# Fitting a minibinder to a PatA-like N-terminal domain

How do you cover a surface that is both oily and polar? Our site, on a bacterial PatA-like N-terminal domain-containing protein, posed that problem. Leucines, isoleucines and aromatic rings lay beside serines, aspartates and backbone groups. Covering the first kind sheds water favorably, while covering the second can cost hydrogen bonds.

Here is the target: MGQSISGQLQYLSLPDVVSLINQSSMNGSLQVTTEDGVKGTLIFVGGKLVHAVYGNIFGDEAANHIMTWTNGTFSFTPGDWDGDPTITLSVEKFILDHTLRQDEDIAEIGQSISGTHQIRLARDTSQPDGIVLEPVEWSFLSCIQDGVSIAQITSELEITTDEARRIVAKLTKLGFVKIVTE

And here is the starting binder, 69 residues long: SLFNMSPEEAEQYLRDFERWIEELEQMAEEAEKEGDPDSAQMVRFLKAMIAVARRNLTAGMRFAERRNQ

This is the structural model for those sequences.
């Protein structure tokens, strides 16, 4: 039981790993290290998250910070833990809060976007594998070419301006596109 | 990252993941045969992780193919 399982967040996101630990009812510690060397630890008992540490922060706040990490490595070491729980929320709640936080950021970005803005493809190497785009989001990416404006793509796909703003904001946050500024 | 990975590297990872999934299921079955349920649990947990990683890599490859057309 001293063996650990390690992996990279670009292939297996933290929500994926935490969900698998929970579903498998595993006991152990999950250490996460970002590419910058920042470390965090999540402790599981019976698949339930019971403790988290990030620097001098612990409990629910530490777990919320760690769950936002999208790069680096993880190492899960099976084992028992007999400390007092510091987590009050379920694994499902932490995953849901992460999803909702992403939606709020996307909405904020979208409010700065104009249909006259031009857009280009970008390459952002920090995005984790397993991102699922809706069919309309894939279609939007396929319309991007030199000099195209957001309004032109919006018209071609016959979507609303609000939907185009949401899609562009999401794709920008995920690093698939950039708005061309003049 | 996935978008900087060559198609050959991605295909090699997918072949490795398929092989490892098969090997891990065999290891889990052997552990059950030997009466070692803790080892079987750990091996199946690892198998499940690799299955998710394979799914994620496959999705990323489909996106990259569209950008190259």
């Amino acid at each position: 039981m001293g063996q650990s399982i390690s992996g990279q967040l670009q292939y297996l996101s933290l929500p994926d790993v935490v969900s698998l630990i929970n579903q498998s009812s595993m006991n152990g510690s999950l250490q996460v290290t970002t590419e910058d060397g920042v470390k965090g630890t999540l402790i599981f008992v019976g698949g339930k998250l019971v403790h988290a540490v990030y620097g001098n922060i612990f409990g629910d706040e530490a777990a919320n910070h760690i769950m936002t990490w999208t790069n680096g490595t993880f190492s899960f070491t099976p084992g028992d833990w007999d400390g007092d729980p510091t987590i009050t929320l379920s694994v499902e709640k932490f995953i849901l809060d992460h999803t909702l936080r992403q939606d709020e950021d996307i909405a904020e970005i979208g409010q700065s976007i104009s249909g006259t803005h031009q857009i280009r493809l970008a390459r952002d190497t920090s995005q984790p594998d397993g991102i699922v785009l809706e069919p309309v989001e894939w279609s939007f990416l396929s319309c991007i070419q030199d000099g195209v404006s957001i309004a032109q793509i919006t018209s071609e796909l016959e979507i609303t301006t609000d939907e185009a703003r949401r899609i562009v904001a999401k794709l920008t946050k995920l690093g698939f596109v950039k708005i061309v500024t003049e | 990252s996935l978008f900087n990975m060559s198609p050959e590297e991605a295909e090699q990872y997918l072949r490795d993941f398929e092989r490892w999934i098969e090997e891990l299921e065999q290891m889990a079955e052997e552990a059950e045969k030997e009466g070692d349920p803790d080892s079987a649990q750990m091996v199946r947990f690892l198998k499940a992780m690799i299955a998710v990683a394979r799914r994620n890599l496959t999705a990323g490859m489909r996106f990259a193919e569209r950008r190259n057309q």

Every structure and every effect on binding that follows was computed rather than measured, and could be mistaken.

The binder had an N-terminal loop and two helices, the second of which lay along the target. Each candidate was made from the best design so far and compared with it.

## Target Tyr11 and the hydrophobic patch

We begin with Y13D. When it was modeled, the complex was stabilized. Tyr13, in the binder's first helix, had only grazed target Tyr11, whereas aspartate hydrogen-bonded to it. Binder Phe17 and Ala53 also came to rest against that tyrosine. A short hydrogen-bond acceptor seemed to suit the spot, and Y13D was carried forward.

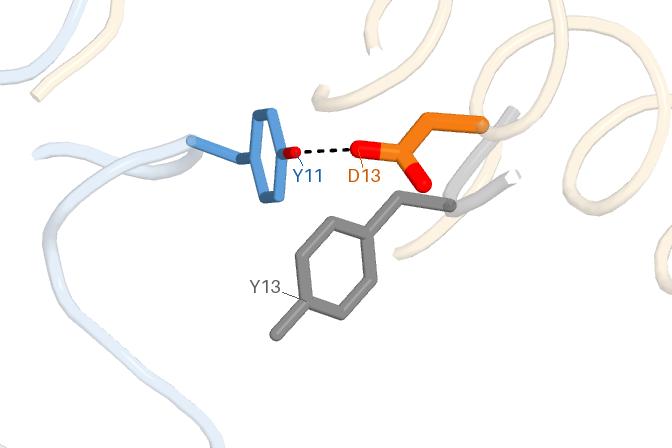
Y13D beside target Tyr11, with the old side chain in gray, the new one in orange and the target in blue. The close-ups each come from a single predicted structure, whose polar contacts are dashed; only those that persist from model to model count as bonds in the text.

Applied to this binder, S1G+M49E was predicted to be highly detrimental to binding. Ser1, at the binder's tip, had merely brushed target Gln10 and Asp129. Met49, in the second helix, had nestled among target Ile5, Leu12, Leu20 and Phe74. The candidate could not be placed reliably on the target. A carboxylate in that oily patch was the likelier culprit, although the mutations were not separated.

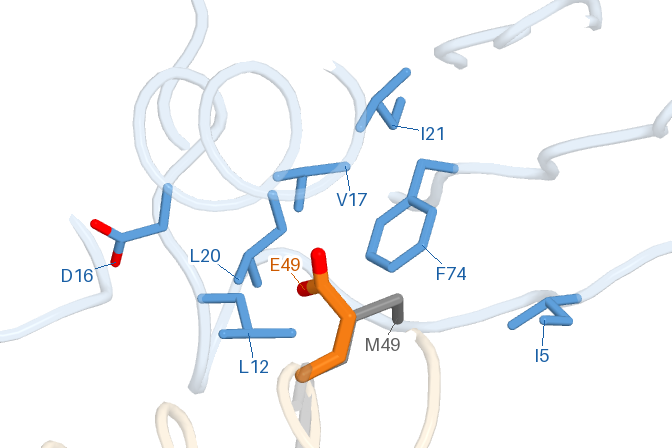
M49E, laid onto the earlier design's pose, among target Ile5, Leu12, Asp16, Leu20 and Phe74.

What happened to predicted binding with M49H+N56E was that it fell steeply. Again, no trustworthy arrangement emerged. Histidine brought a polar ring to the same patch, and glutamate replaced binder Asn56, which had hydrogen-bonded to the backbone of target Tyr11. It also put negative charge near target Asp16. Either change could have done the damage, and both were dropped.

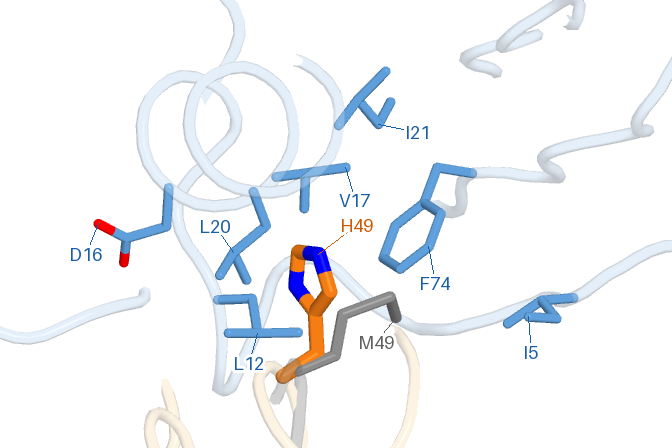
M49H, laid onto the earlier design's pose, among target Ile5, Leu12, Leu20 and Phe74.

## The N-terminal loop and the second helix

Swapping in L2T+F3L left us with a weaker predicted binder. In the binder's loop, Leu2 had leaned on target Tyr11 and Ile131, and Phe3 on target Gln127, Trp138 and Phe176. Neither replacement held a lasting contact, and the binder shifted, although its Asn56 gained a hydrogen bond to target Asp16. Shrinking both side chains perhaps left the loop too little grip, and we kept the originals.

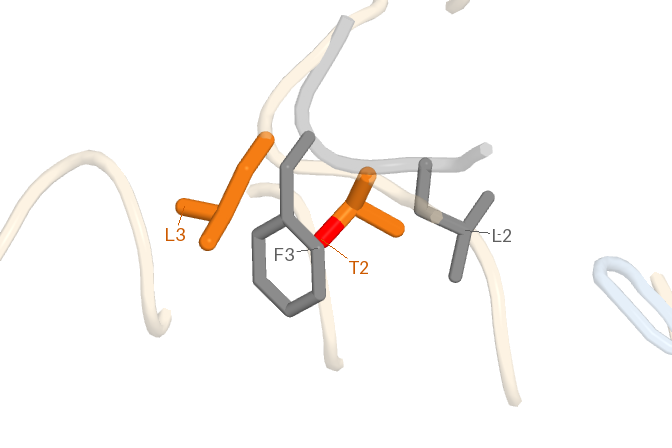
L2T+F3L, with the old binder laid onto the new pose and no target residue near enough to draw.

When F45L+G60R was modeled, the complex became more stable. In the second helix, Leu45 kept the same partners as phenylalanine: target Ile5, Leu20, Ile21, Ser24, Met26 and Phe76. So that pocket did not need a ring. Binder Gly60 had scarcely reached target Ile131, but arginine stretched out to hydrogen-bond with the backbone of target Gln10 and lie against Tyr11. Meanwhile, binder Leu2 moved from target Tyr11 to Trp138 and Phe176. We could not divide the credit, and both mutations went forward.

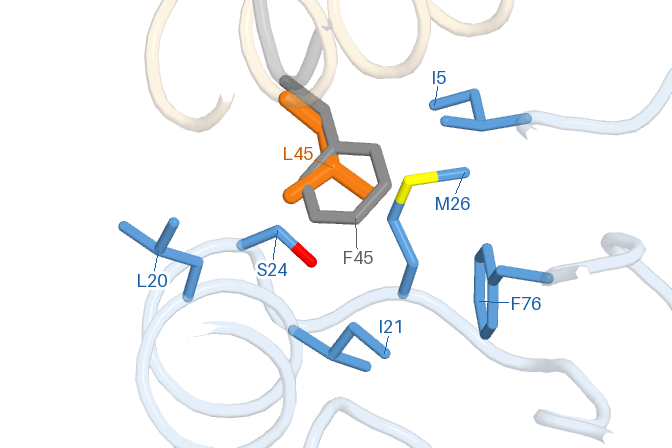
F45L among target Ile5, Leu20, Ile21, Ser24, Met26 and Phe76.

On this new background, F3I was predicted to be neutral for binding. Binder Phe3 now sat against target Leu121 and Gln127. Isoleucine lost those contacts, while binder Arg67 picked up Leu121, possibly compensating. Phenylalanine stayed.

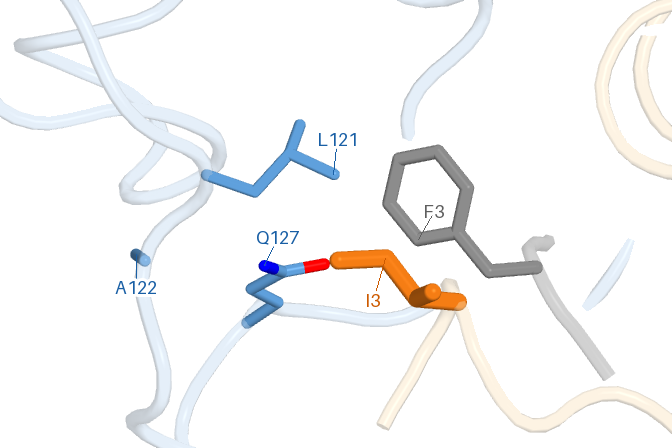
F3I near target Leu121, Ala122 and Gln127.

With D13Q+M42G, predicted binding went sharply down. Gln13 lost the aspartate's hydrogen bond to target Tyr11. In the second helix, Met42 had covered target Ser4, Ile5, Met26 and Pro78, whereas glycine only skimmed Ile5 and Met26. Glycine also tends to loosen a helix. A polar anchor and a hydrophobic cover had vanished together, and the candidate was set aside.

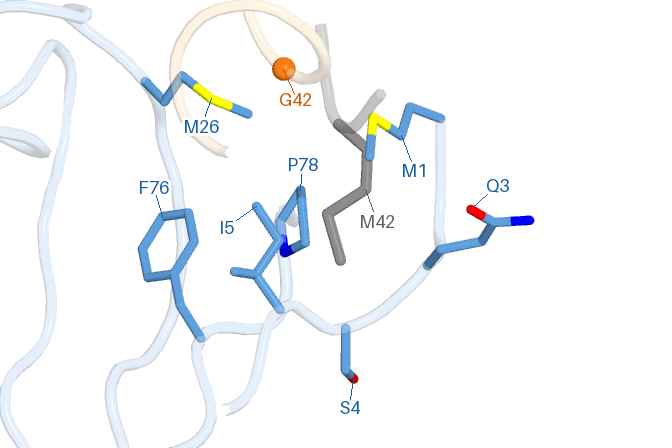
M42G near target Ser4, Ile5, Met26 and Pro78.

Swapping in L45A+R66E made for a far weaker predicted binder, with no dependable placement on the target. Binder Leu45 had filled the pocket around target Leu20, Ile21 and Phe76, and alanine's methyl group was presumably too small for it. Arg66, near the end of the same helix, had only glanced off target Ser139. That pointed toward the cavity as the cause, though the charge reversal may have contributed. Neither mutation was kept.

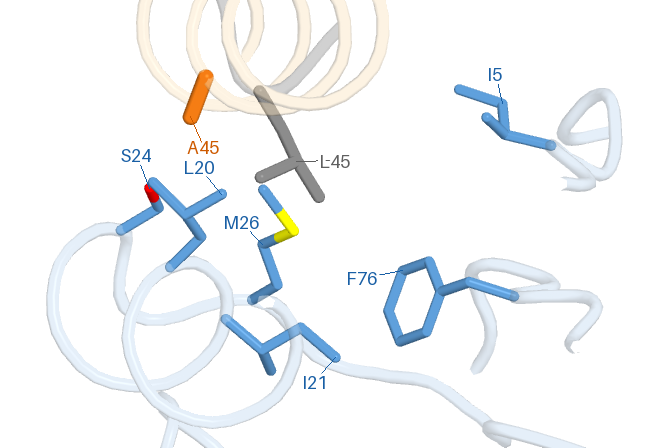
L45A among target Ile5, Leu20, Ile21, Ser24, Met26 and Phe76.

## The first helix and the target's N-terminal segment

When F17E+M42L was modeled, the complex gained stability. In the first helix, Glu17 lay against target Tyr11 as phenylalanine had, while binder Leu42 retained only target Ile5 from methionine's partners. Those contacts hardly explained a gain, but others changed too. Binder Trp20 now hydrogen-bonded to the backbone of target Ser6 and pressed against Gly7, and binder Phe3 reached target Ala122. Binder Leu2 let go of target Trp138 and Phe176, and binder Met49 of target Phe74. A better-seated first helix may have outweighed the losses, and this pair joined the best design so far.

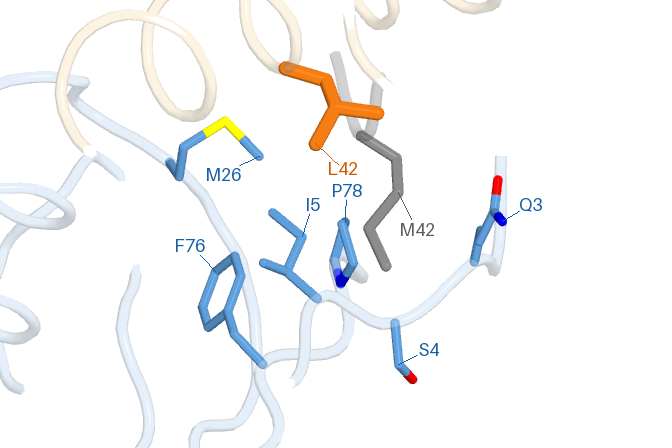
M42L near target Ser4, Ile5, Met26 and Pro78.

Applied in this setting, F3I was again predicted to be neutral. Binder Phe3 had touched target Leu121, Ala122 and Phe176, and isoleucine touched Leu121, Leu141 and Phe176. One hydrophobic side chain apparently served as well as the other, and we left the position unchanged.

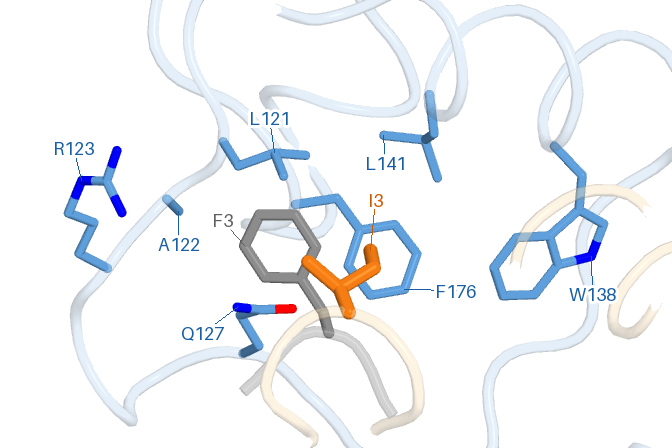
F3I near target Leu121, Ala122, Leu141 and Phe176.

What happened with D13L+W20Q was that predicted binding plunged. Binder Asp13 had held target Tyr11 through side-chain and backbone hydrogen bonds, and leucine lost touch with it. Binder Trp20 had spread over target Gly7, Tyr11 and Leu12 while bonding to the Ser6 backbone. Glutamine touched and hydrogen-bonded to Tyr11 alone, probably a poor substitute for the broad indole ring. The two losses could not be weighed separately, and the candidate went no further.

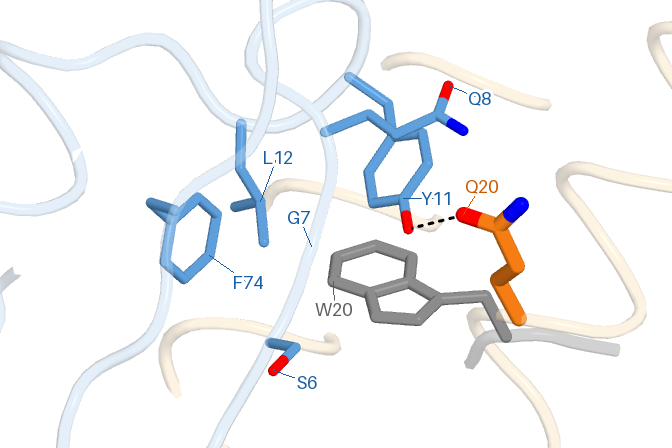
W20Q near target Ser6, Gly7, Tyr11 and Leu12.

Swapping in D13W+E17T also left a much weaker predicted binder. Both binder positions had engaged target Tyr11, and neither new residue stayed in contact with the target. The binder shifted, its Leu42 gaining target Gln3, Met26 and Pro78 while its Phe3 lost target Leu121, Ala122 and Phe176. Releasing Tyr11 seemed to unsettle even distant contacts, and this pair was discarded.

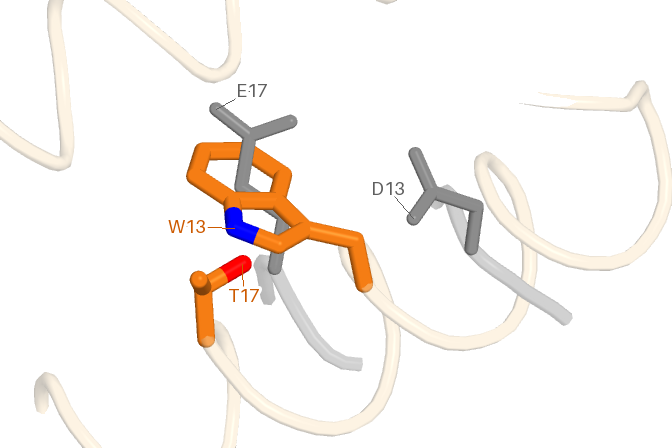
D13W+E17T, with the old binder laid onto the new pose and no target residue near enough to draw.

## Along the second helix and back to the loop

When R62L was modeled, the complex was essentially unaffected. Neither arginine nor leucine at this second-helix position made lasting contact with the target, so the lost charge presumably mattered little. Arginine remained.

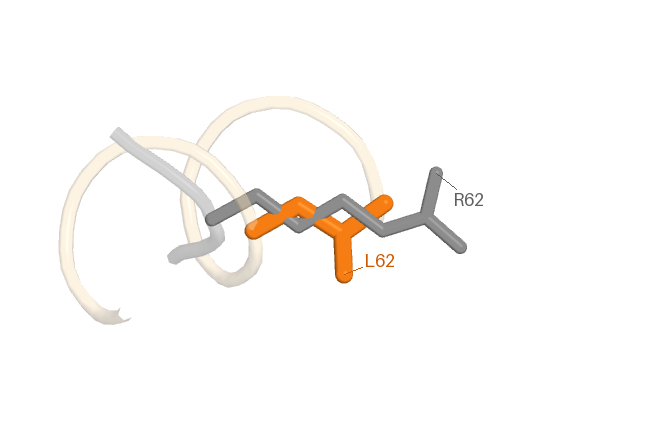
R62L, with no target residue near enough to draw.

A51T, in the same helix, was predicted to be neutral for binding. Alanine had stayed clear of the target, and threonine's hydroxyl found no steady partner there either. We kept alanine.

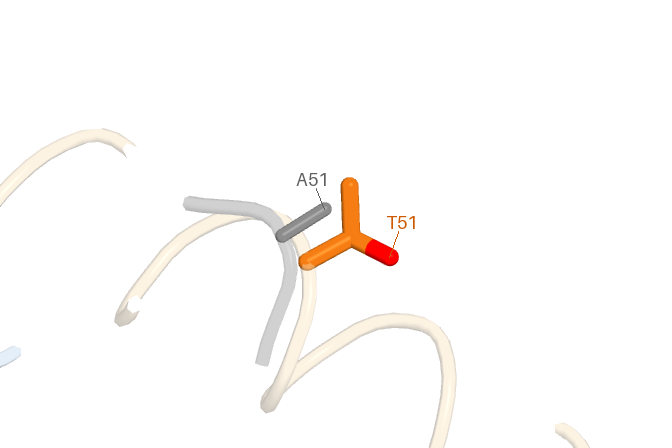
A51T, with no target residue near enough to draw.

With D13F+N56K, predicted binding stayed put. Binder Phe13 gave up the hydrogen bonds to target Tyr11 but lay against it and Gln10. Binder Lys56 traded asparagine's bond to the Tyr11 backbone for contact with target Leu12 and a salt bridge to Asp16. Binder Arg60 also bonded to the backbone of target Gln10 and Tyr11, while binder Gln41 lost its bond to target Ser24. Gains and losses plausibly canceled, so Asp13 was replaceable in this company. The pair was not adopted.

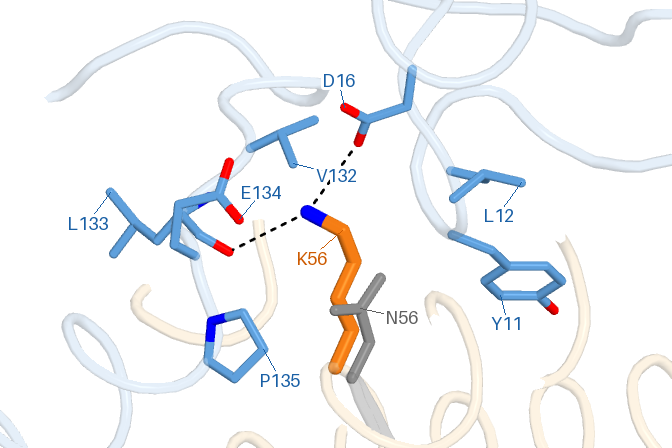
N56K near target Tyr11, Leu12 and Asp16.

Swapping in N4M left an equally good predicted binder. In the loop, Asn4 had brushed target Arg123 and Thr125. Methionine settled against Thr125, but binder Phe3 lost target Ala122. It looked like an even trade, and asparagine stayed.

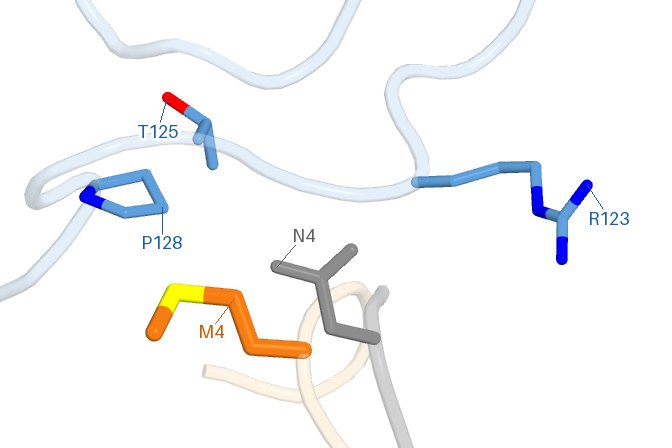
N4M near target Arg123, Thr125 and Pro128.

When Q41Y+A59V was modeled, stability was about the same. In the second helix, Gln41 had hydrogen-bonded to the backbone of target Ser24 and Ser25 and touched Met26. Tyrosine simply rested against Ser25 and Met26, while binder Arg44 took over a bond to the Ser24 backbone, perhaps making up the difference. Binder Val59 lost alanine's contacts with target Pro135 and Trp138. Neither mutation was retained.

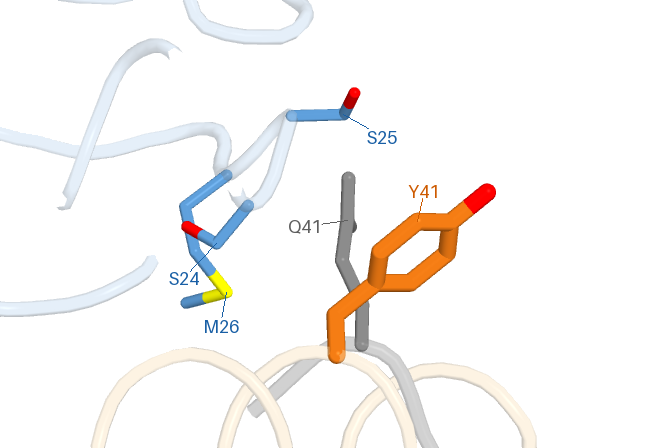
Q41Y near target Ser24, Ser25 and Met26.

F3Y+K33A was predicted to be neutral for binding. Binder Tyr3 kept phenylalanine's contacts with target Leu121 and Phe176 and added hydrogen bonds to the backbone of Ala122 and Phe176. Such bonds may only repay the cost of displacing water. Position 33, in the first helix, stayed off the target with either residue. This pair was not carried forward.

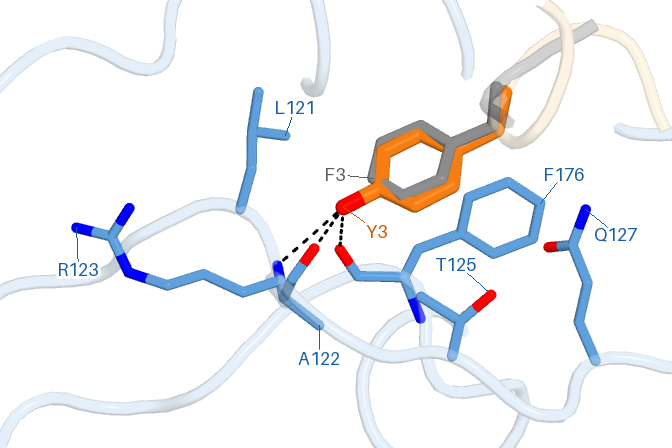
F3Y near target Leu121, Ala122 and Phe176.

## The interface as a whole

The best design overall carried Y13D+F17E+M42L+F45L+G60R. It was predicted to bind far better than the starting binder, with a confidently modeled interface.

Here is its sequence: SLFNMSPEEAEQDLRDEERWIEELEQMAEEAEKEGDPDSAQLVRLLKAMIAVARRNLTARMRFAERRNQ

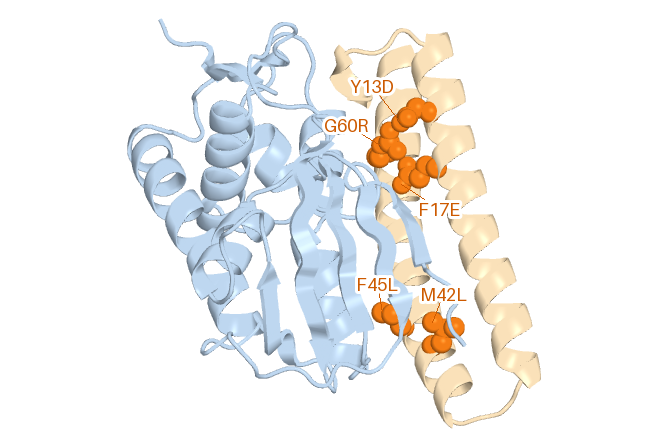
The final complex, with the target in pale blue, the binder in pale orange and the side chains that differ from the start as orange spheres.

So what did this target want? The predictions favored a hydrophobic stripe along the binder's second helix, with Leu42, Leu45, Leu46, Met49 and Val52 covering the patch around target Ile5, Leu12, Leu20 and Phe76. Leucine or phenylalanine fitted position 45, and leucine or methionine position 42. Farther along, binder Phe63 lay against target Trp138 and Leu141, while loop position 3 accepted phenylalanine, isoleucine or tyrosine.

They also favored a hold on target Tyr11. Binder Asp13, the only mutation to improve predicted binding on its own, hydrogen-bonded there, with Glu17 and the broad ring of Trp20 alongside. Binder Gln41 and Asn56 satisfied nearby target backbone groups, though alternatives were tolerated when other contacts stepped in.

As for what to avoid, the evidence came from paired mutations, so the blame remained an inference. The predictions disfavored charged or polar residues at binder position 49, tiny ones at 42 and 45, shrinking 2 and 3 together, and changes that pulled position 13 away from target Tyr11.